The target is glutathione-dependent peroxiredoxin.

Target sequence: MTIAKGDKIPDITLKTNGPDGPEDLATGDFFAGRRVVLFAVPGAFTPGCSNTHMPGFVVNADKIAAQGVDAIACLSVNDAFVMGAWQKDQNAQAITMLADGNAELTRALGMELDASGGGMGLRCKRFALIADDGVVEYLGIDAKGVEASSAETVLAHL

Starting antibody Fv, with each chain numbered sequentially: VH: QVQLVQSGAEVKKPGASVKVSCKASGYTFTDHRIHWVRQAPGQGLEWVGWIRIDKGKAFYAQKFRGRVTMTRDTSISTAYMELSRLRSDDTAVYYCARLNNLTLANYFDYWGRGTLVTVSS VL: QAVLTQPPSVSGAPGQRVTISCTGSSSNIGAGDYVHWYQQLPGTAPKLLIYGNNKRASGVPDRFSGSKSGTSASLAITGLQAEDEADYYCQSSDNSHNTTVFGGGTQLTVL

Predicted complex (target, then binder):
Amino acid sequence: MTIAKGDKIPDITLKTNGPDGPEDLATGDFFAGRRVVLFAVPGAFTPGCSNTHMPGFVVNADKIAAQGVDAIACLSVNDAFVMGAWQKDQNAQAITMLADGNAELTRALGMELDASGGGMGLRCKRFALIADDGVVEYLGIDAKGVEASSAETVLAHL
Amino acid sequence: QVQLVQSGAEVKKPGASVKVSCKASGYTFTDHRIHWVRQAPGQGLEWVGWIRIDKGKAFYAQKFRGRVTMTRDTSISTAYMELSRLRSDDTAVYYCARLNNLTLANYFDYWGRGTLVTVSS
Amino acid sequence: QAVLTQPPSVSGAPGQRVTISCTGSSSNIGAGDYVHWYQQLPGTAPKLLIYGNNKRASGVPDRFSGSKSGTSASLAITGLQAEDEADYYCQSSDNSHNTTVFGGGTQLTVL
């Protein structure tokens, strides 16, 4: 079942980039008591993600924080080494990278994308959500382009 | 002008509990989290946890989980920290501090003056 | 619980420059982590001095400055004055783990 407004983000331990390599990140702790904007991309370094989706959140990070958001995170089916390199490439230090290399959170959210036609295997759909203490308040899914999942659309729902 | 006014010093025996208060003024109390930070005599600062005032949800440092409870009363703009099963090494000044809500750079812009809790056998 | 590493003490004469280092002891000062600095005068609560690595809090003189490089941060005080004698603490916010950690503190003595 695909996650929906009113549902709680599952507690999954996945990876994030740290200064000395990959670290564990428990989503239960990450979302606890915080208002979080989570956006997800089909893959780090891919054109739509690198040219449009991530830059939109980087540029708007301070505006989003001013609306009472405590953290902004990006989910992708990539390992923490790739996500860390991408964070640096994008100057996205304000964005927490959720490296879902085994697609565990992606599957738990019901957000699987079959990207095998592009040689990318199983990936995550493009979406954004707003969660408060892990409870989803907004969810926007994009089959094409960056519209419902854009930073501007997220700002409109904050 | 933002102020955080804390309750007075407390002396407790091992095994007891203590509840410290932090009364906020000069801002909208529900717009900011309150963090609790302690400082043992001659020691540095140690983070205890935070409470989100608007919903009353708290998050605690691992070391204190199971012994600390953070609450608030929005009608009197007051946050509380209760620490149970006190030990002599819980002797410290306990500070409340207000978390900045303007950026993701999570820093403490205003601090209470502290409450000394002494745990002596 | 993790503690950021600071020298226990530093000293300087009036008018000199001193620096205080803050080094991550638990990987808490990495990419995306901000470092903040607090001044604690004897018998008082900490007071915000520098936030977001290098921004001065309101009312803080421009002789105080902060920087961050790799897993280390530094507080610099130029034109050292007697009233700068205090304890200084760095702090990191670890957004990935929803936690906060402080340095061990540095006692600054003005000679």

All structures and binding outcomes described here are computational predictions, and none comes from an assay.

The first variant, light-chain G32D+N98D, is predicted to bind far worse than the starting design, which remains the parent sequence. In the parent, N98 in CDR-L3 hydrogen-bonds to the backbone of target D29 and A32 and rests against target R34, while G32 in CDR-L1 only grazes target Q93. The variant has no reliable bound structure. Aspartate lacks asparagine's hydrogen-bond donor and would bring negative charge near target D29, a plausible cause, although the two substitutions are not separated.

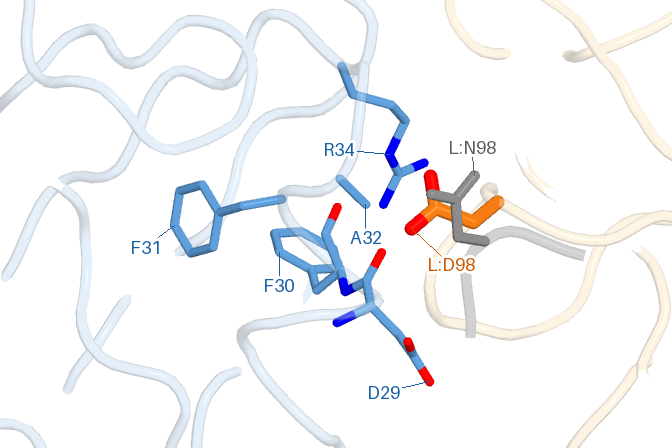
Light-chain N98D, overlaid on the parent pose near target D29, A32 and R34, with the old side chain gray, the new one orange and target residues blue. In every panel, a dashed line is a polar contact in that particular model; the text counts only contacts that most of the models share.

Heavy-chain R33K + light-chain A31Y is predicted to stabilize the complex and becomes the parent sequence. In CDR-H1, lysine keeps the salt bridge to target D70 but gives up arginine's packing there and its hydrogen bond to the target G33 backbone. In CDR-L1, where alanine hardly reaches target Q93, tyrosine lies against target Q87, K88 and Q93. The added surface may help, but either substitution could account for the gain.

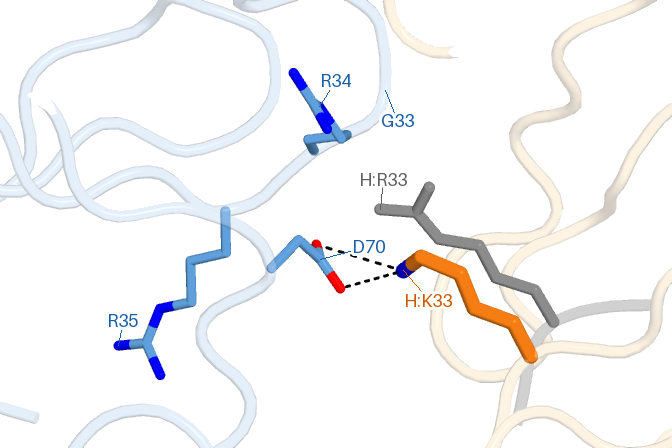
Heavy-chain R33K beside target G33, R34, R35 and D70.

With light-chain Y31R, the antibody is predicted to bind worse, so the tyrosine stays. Arginine forms a salt bridge with target E23 in place of the ring's contacts with Q87, K88 and Q93, and heavy-chain R52 gains packing against target G33. An exposed ion pair may not repay the cost of desolvating and ordering a long, charged side chain.

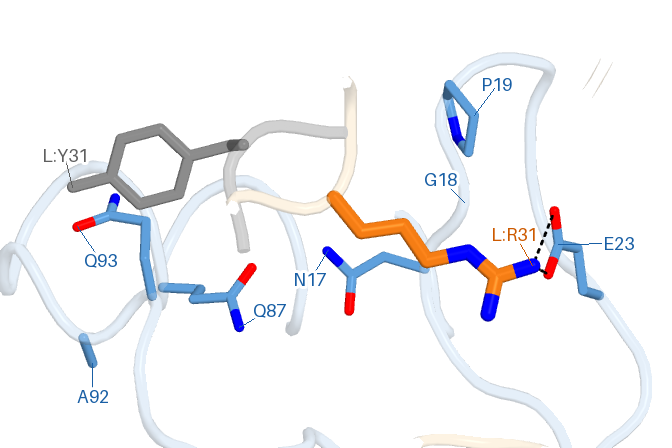
Light-chain Y31R with target residues including E23, Q87 and Q93.

Heavy-chain K55R+L104D is predicted to destabilize the complex severely and is discarded. In the parent sequence, K55 in CDR-H2 pairs with target D132, and L104 in CDR-H3 sits against target A65, D70 and I72. The variant cannot be placed on the target with confidence. Since arginine preserves the charge at position 55, the likelier culprit is aspartate, which would put a carboxylate against nonpolar side chains and close to target D70.

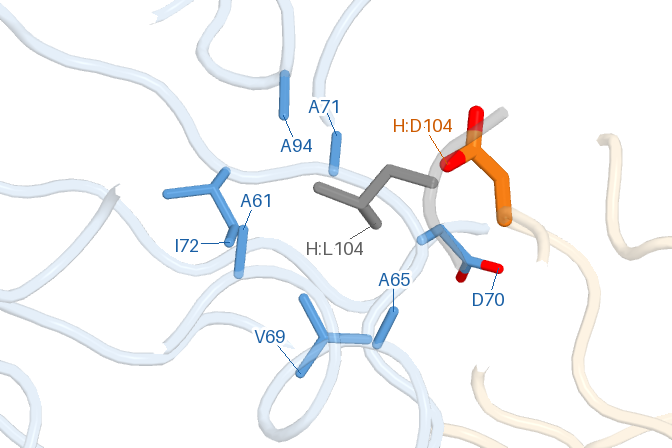
Heavy-chain L104D among target A65, V69, D70, I72 and A94.

Heavy-chain K33N + light-chain Y31A is predicted to bind much worse than the parent sequence. The short, neutral asparagine loses the salt bridge to target D70 and finds no lasting partner, while alanine trades the tyrosine's packing for a marginal contact with target P19. Light-chain S26 gains contact with that proline, but heavy-chain R52 loses its hydrogen bond to the target G33 backbone. The penalty cannot be assigned to one site.

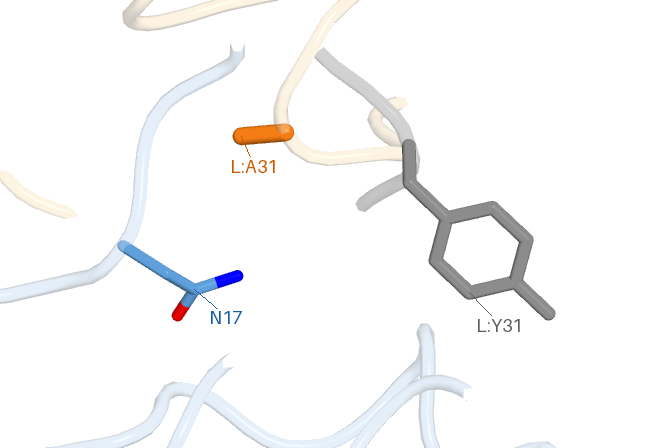
Light-chain Y31A near target N17, with the parent overlaid on the variant's pose.

Worse binding is predicted for heavy-chain N101D, which is not retained. This CDR-H3 asparagine only skims target A65 and A66, and aspartate makes no persistent contact. Elsewhere in the heavy chain, K33 loses its salt bridge to target D70, R52 exchanges its hydrogen bond to target G33 for packing, W50 shifts contact from target R34 to A32, and K57 approaches the like-charged target K8. The added charge may unsettle the pose beyond its own loop.

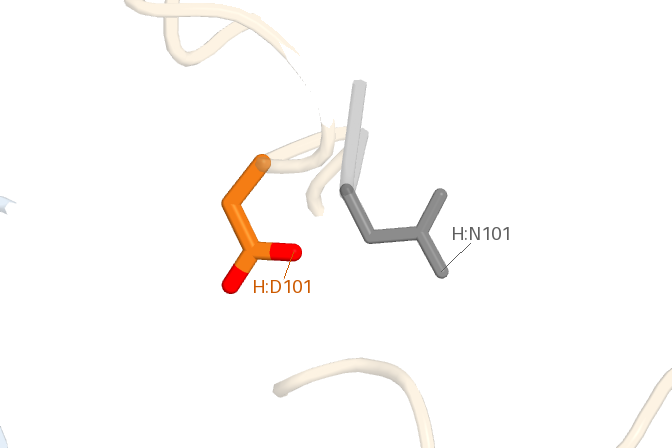
Heavy-chain N101D, with the parent overlaid on the variant's pose and no target residue near enough to show.

The variant heavy-chain L102F + light-chain G32V is predicted to destabilize the complex, leaving the parent sequence unchanged. Phenylalanine, like leucine, stays at the fringe of target D62, A65 and A66. Valine meets target Q93 more closely than glycine does, and light-chain N95 gains a hydrogen bond to target T96, but light-chain Y31 loses its packing against target Q87. The extra bulk seems to redistribute contacts, which alone does not clearly explain the decline.

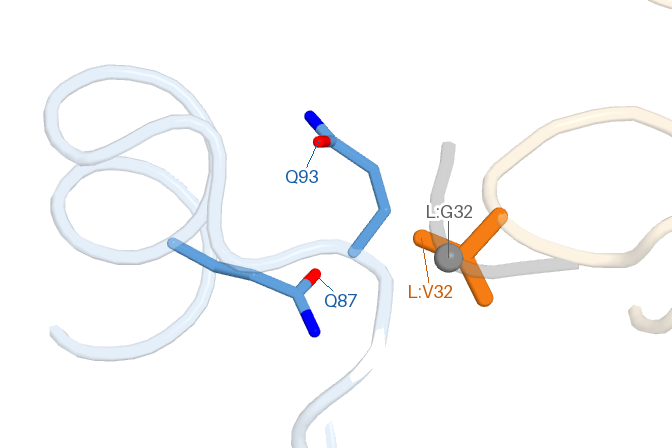
Light-chain G32V next to target Q87 and Q93.

Combining heavy-chain K33H + light-chain Y31A gives a variant predicted to bind far worse, and neither substitution is kept. Histidine reaches target D70, but with a hydrogen bond in place of the salt bridge, and alanine makes only glancing contacts with target N17, P19 and Q93. Histidine is mostly neutral at physiological pH, so the result fits a preference for positive charge opposite D70, though removal of the tyrosine again confounds that reading.

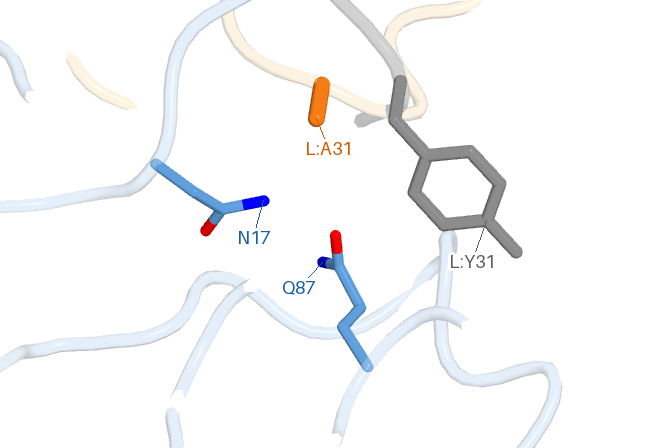
Light-chain Y31A near target N17 and Q87, with the parent overlaid on the variant's pose.

Light-chain D33T leaves predicted binding essentially unchanged and is not adopted. The CDR-L1 aspartate scarcely meets target Q93, whereas threonine hydrogen-bonds to it through its own backbone. Light-chain Y31 and S96 also gain packing against target N91 and L25, respectively. These additions bring no evident benefit, perhaps because exposed contacts largely replace interactions with water.

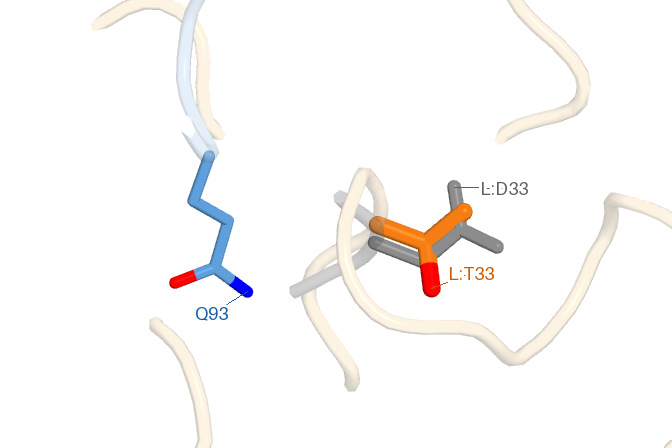
Light-chain D33T beside target Q93.

Light-chain Y31W+S96G is predicted to bind about as well as the parent sequence, which is retained. Tryptophan keeps the contacts with target Q87, K88 and Q93, extends to N91 and adds a backbone hydrogen bond to Q93. Position 96 in CDR-L3 remains loosely associated with target L25, F30 and T96, and heavy-chain L104 picks up target A71. The larger ring appears to be accommodated, although any benefit could be offset by the flexibility of glycine.

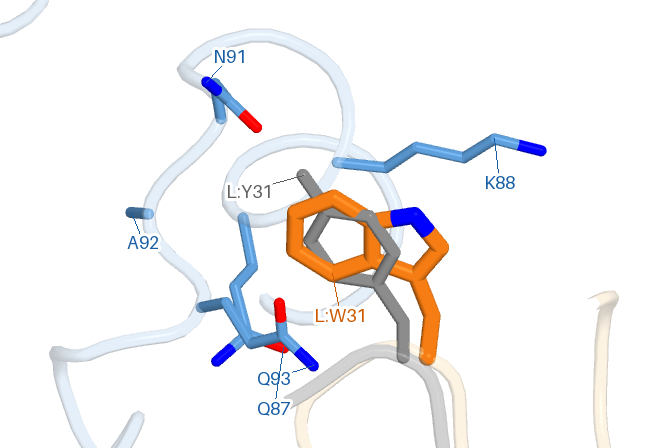
Light-chain Y31W with target Q87, K88, N91, A92 and Q93.

A large destabilization of the complex is predicted for light-chain Y31A+H97V, and the variant is dropped. H97 in CDR-L3 hydrogen-bonds to the target D24 backbone, which valine's nonpolar side chain cannot do, and valine merely brushes target D29. Alanine again reduces the tyrosine's packing to faint contacts. New packing by heavy-chain K57 against target D133, and by light-chain S26 and S96 against target D20 and L25, apparently cannot offset the combined losses.

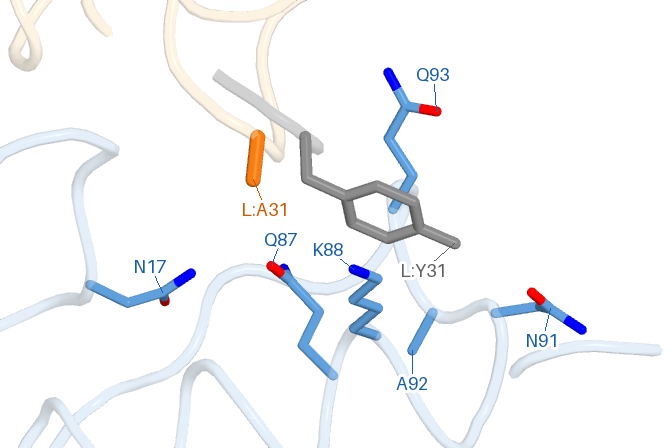
Light-chain Y31A with target residues including N17, Q87, K88 and Q93.

Light-chain N95L is predicted neither to stabilize nor to destabilize the complex, so asparagine stays. Both residues hydrogen-bond to target R34 through the CDR-L3 backbone, and heavy-chain L104 gains contact with target A71. An interaction made by the main chain can survive a change of side chain, which probably explains the tolerance.

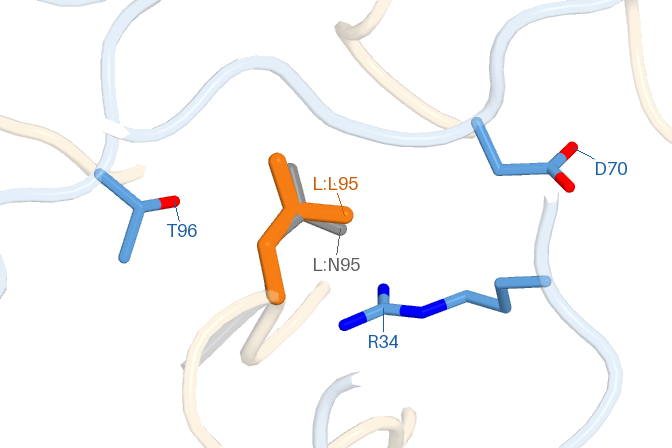
Light-chain N95L near target R34, D70 and T96.

The light-chain N95Q+N98W variant is predicted to bind much worse and is set aside. Tryptophan lies against target F30, R34 and A71 but forfeits the hydrogen bonds to the backbone of D29 and A32. Position 95 loses its backbone bond to target R34 and only grazes T96. Heavy-chain F59 also parts from target A32, while heavy-chain K57 and light-chain S26 gain contact with target G33 and P19. A bulky ring at a snug polar site plausibly displaces the loop.

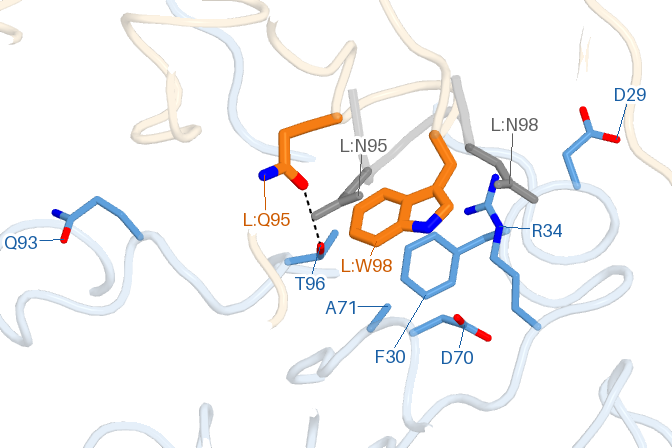
Light-chain N95Q+N98W with target D29, F30, R34, A71 and T96.

Heavy-chain N106Q + light-chain N95Q is predicted to bind better, and both substitutions enter the parent sequence. Heavy-chain position 106 stays in marginal contact with target D70. Light-chain Q95 keeps the backbone hydrogen bond to target R34 and adds side-chain bonds to R34 and the backbone of D70. The longer amide may bridge these residues when light-chain N98 is intact, although a contribution from heavy-chain Q106 cannot be excluded.

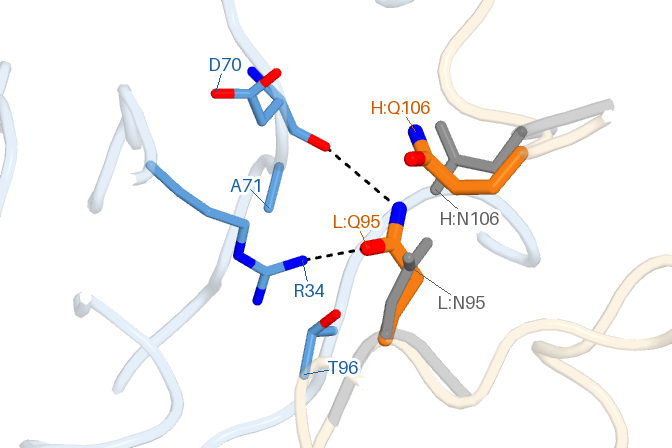
Light-chain N95Q + heavy-chain N106Q with target R34, D70, A71 and T96.

Heavy-chain L102G is predicted to stabilize the complex and is carried forward. Leucine makes only slight contact with target D62 and A65, as does glycine with A65 and A66. Heavy-chain W50 loses packing against target R34, and heavy-chain L104 against target I72 and A94, so the contacts do not explain the gain. Glycine may let CDR-H3 adopt a less strained conformation.

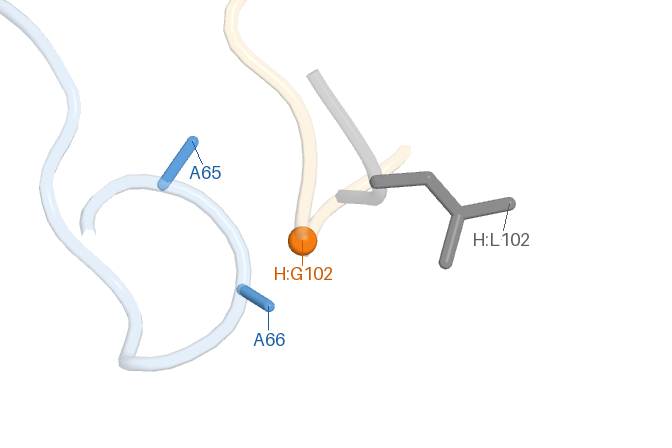
Heavy-chain L102G beside target A65 and A66.

Predicted binding is about the same with light-chain Y31N, and the parent sequence keeps its tyrosine. In this parent the ring only skirts target N17, Q87 and Q93, and asparagine retains a faint contact with N17. An aromatic side chain therefore appears dispensable here, whatever it contributes in earlier backgrounds.

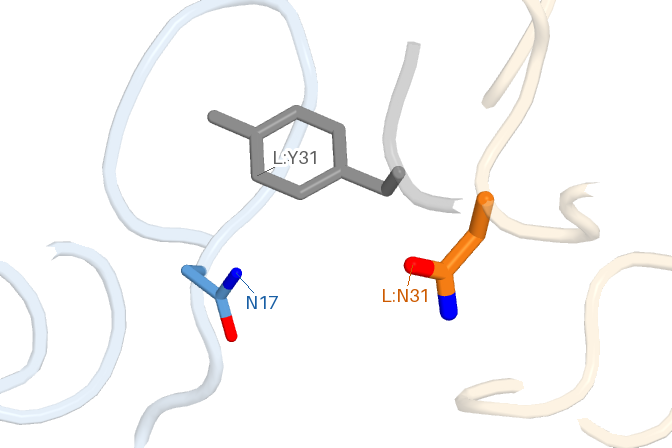
Light-chain Y31N near target N17, with the parent overlaid on the variant's pose.

The best design overall carries heavy-chain R33K+L102G+N106Q and light-chain A31Y+N95Q. It is predicted to bind far better than the starting design, and its interface is modelled with confidence.

Final sequence: VH: QVQLVQSGAEVKKPGASVKVSCKASGYTFTDHKIHWVRQAPGQGLEWVGWIRIDKGKAFYAQKFRGRVTMTRDTSISTAYMELSRLRSDDTAVYYCARLNNGTLAQYFDYWGRGTLVTVSS VL: QAVLTQPPSVSGAPGQRVTISCTGSSSNIGYGDYVHWYQQLPGTAPKLLIYGNNKRASGVPDRFSGSKSGTSASLAITGLQAEDEADYYCQSSDQSHNTTVFGGGTQLTVL

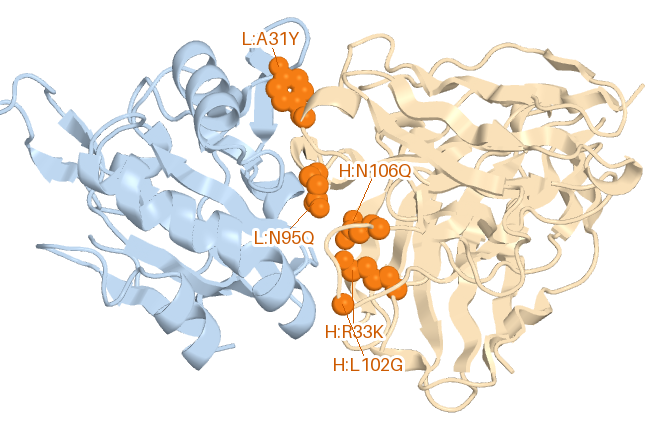
The final complex, with the target pale blue, the antibody pale orange and side chains that differ from the start as orange spheres.

The predictions favor a binder that meets this target's aspartates with positive charge. In the heavy chain, K33 pairs with target D70, R52 and K55 with target D132, K57 with target D133, and framework R65 with target D29. Heavy-chain R52 also bonds to the target G33 backbone. Aromatic heavy-chain W50 and F59 together cover target D29, A32 and G33, and heavy-chain L104 supplies a nonpolar contact with target A65. At heavy-chain position 102, glycine is favored over leucine.

In the light chain, the favored arrangement uses polar CDR-L3 side chains that hydrogen-bond to the target backbone: Q95 to D70, H97 to D24, and N98 to D29 and A32, with Q95 and N98 also engaging target R34. Light-chain position 31 is more permissive, accepting tyrosine, tryptophan or asparagine in the backgrounds examined.

The predictions argue directly against light-chain Y31R and heavy-chain N101D. Paired substitutions, whose individual effects remain uncertain, also caution against neutral residues at heavy-chain 33, phenylalanine at heavy-chain 102, an acid at heavy-chain 104, alanine at light-chain 31, aspartate or valine at light-chain 32, and loss of the hydrogen bonds at light-chain 97 and 98. Overall, they favor preserving the salt bridges and backbone hydrogen bonds around target R34 and D70 over adding contacts at the periphery.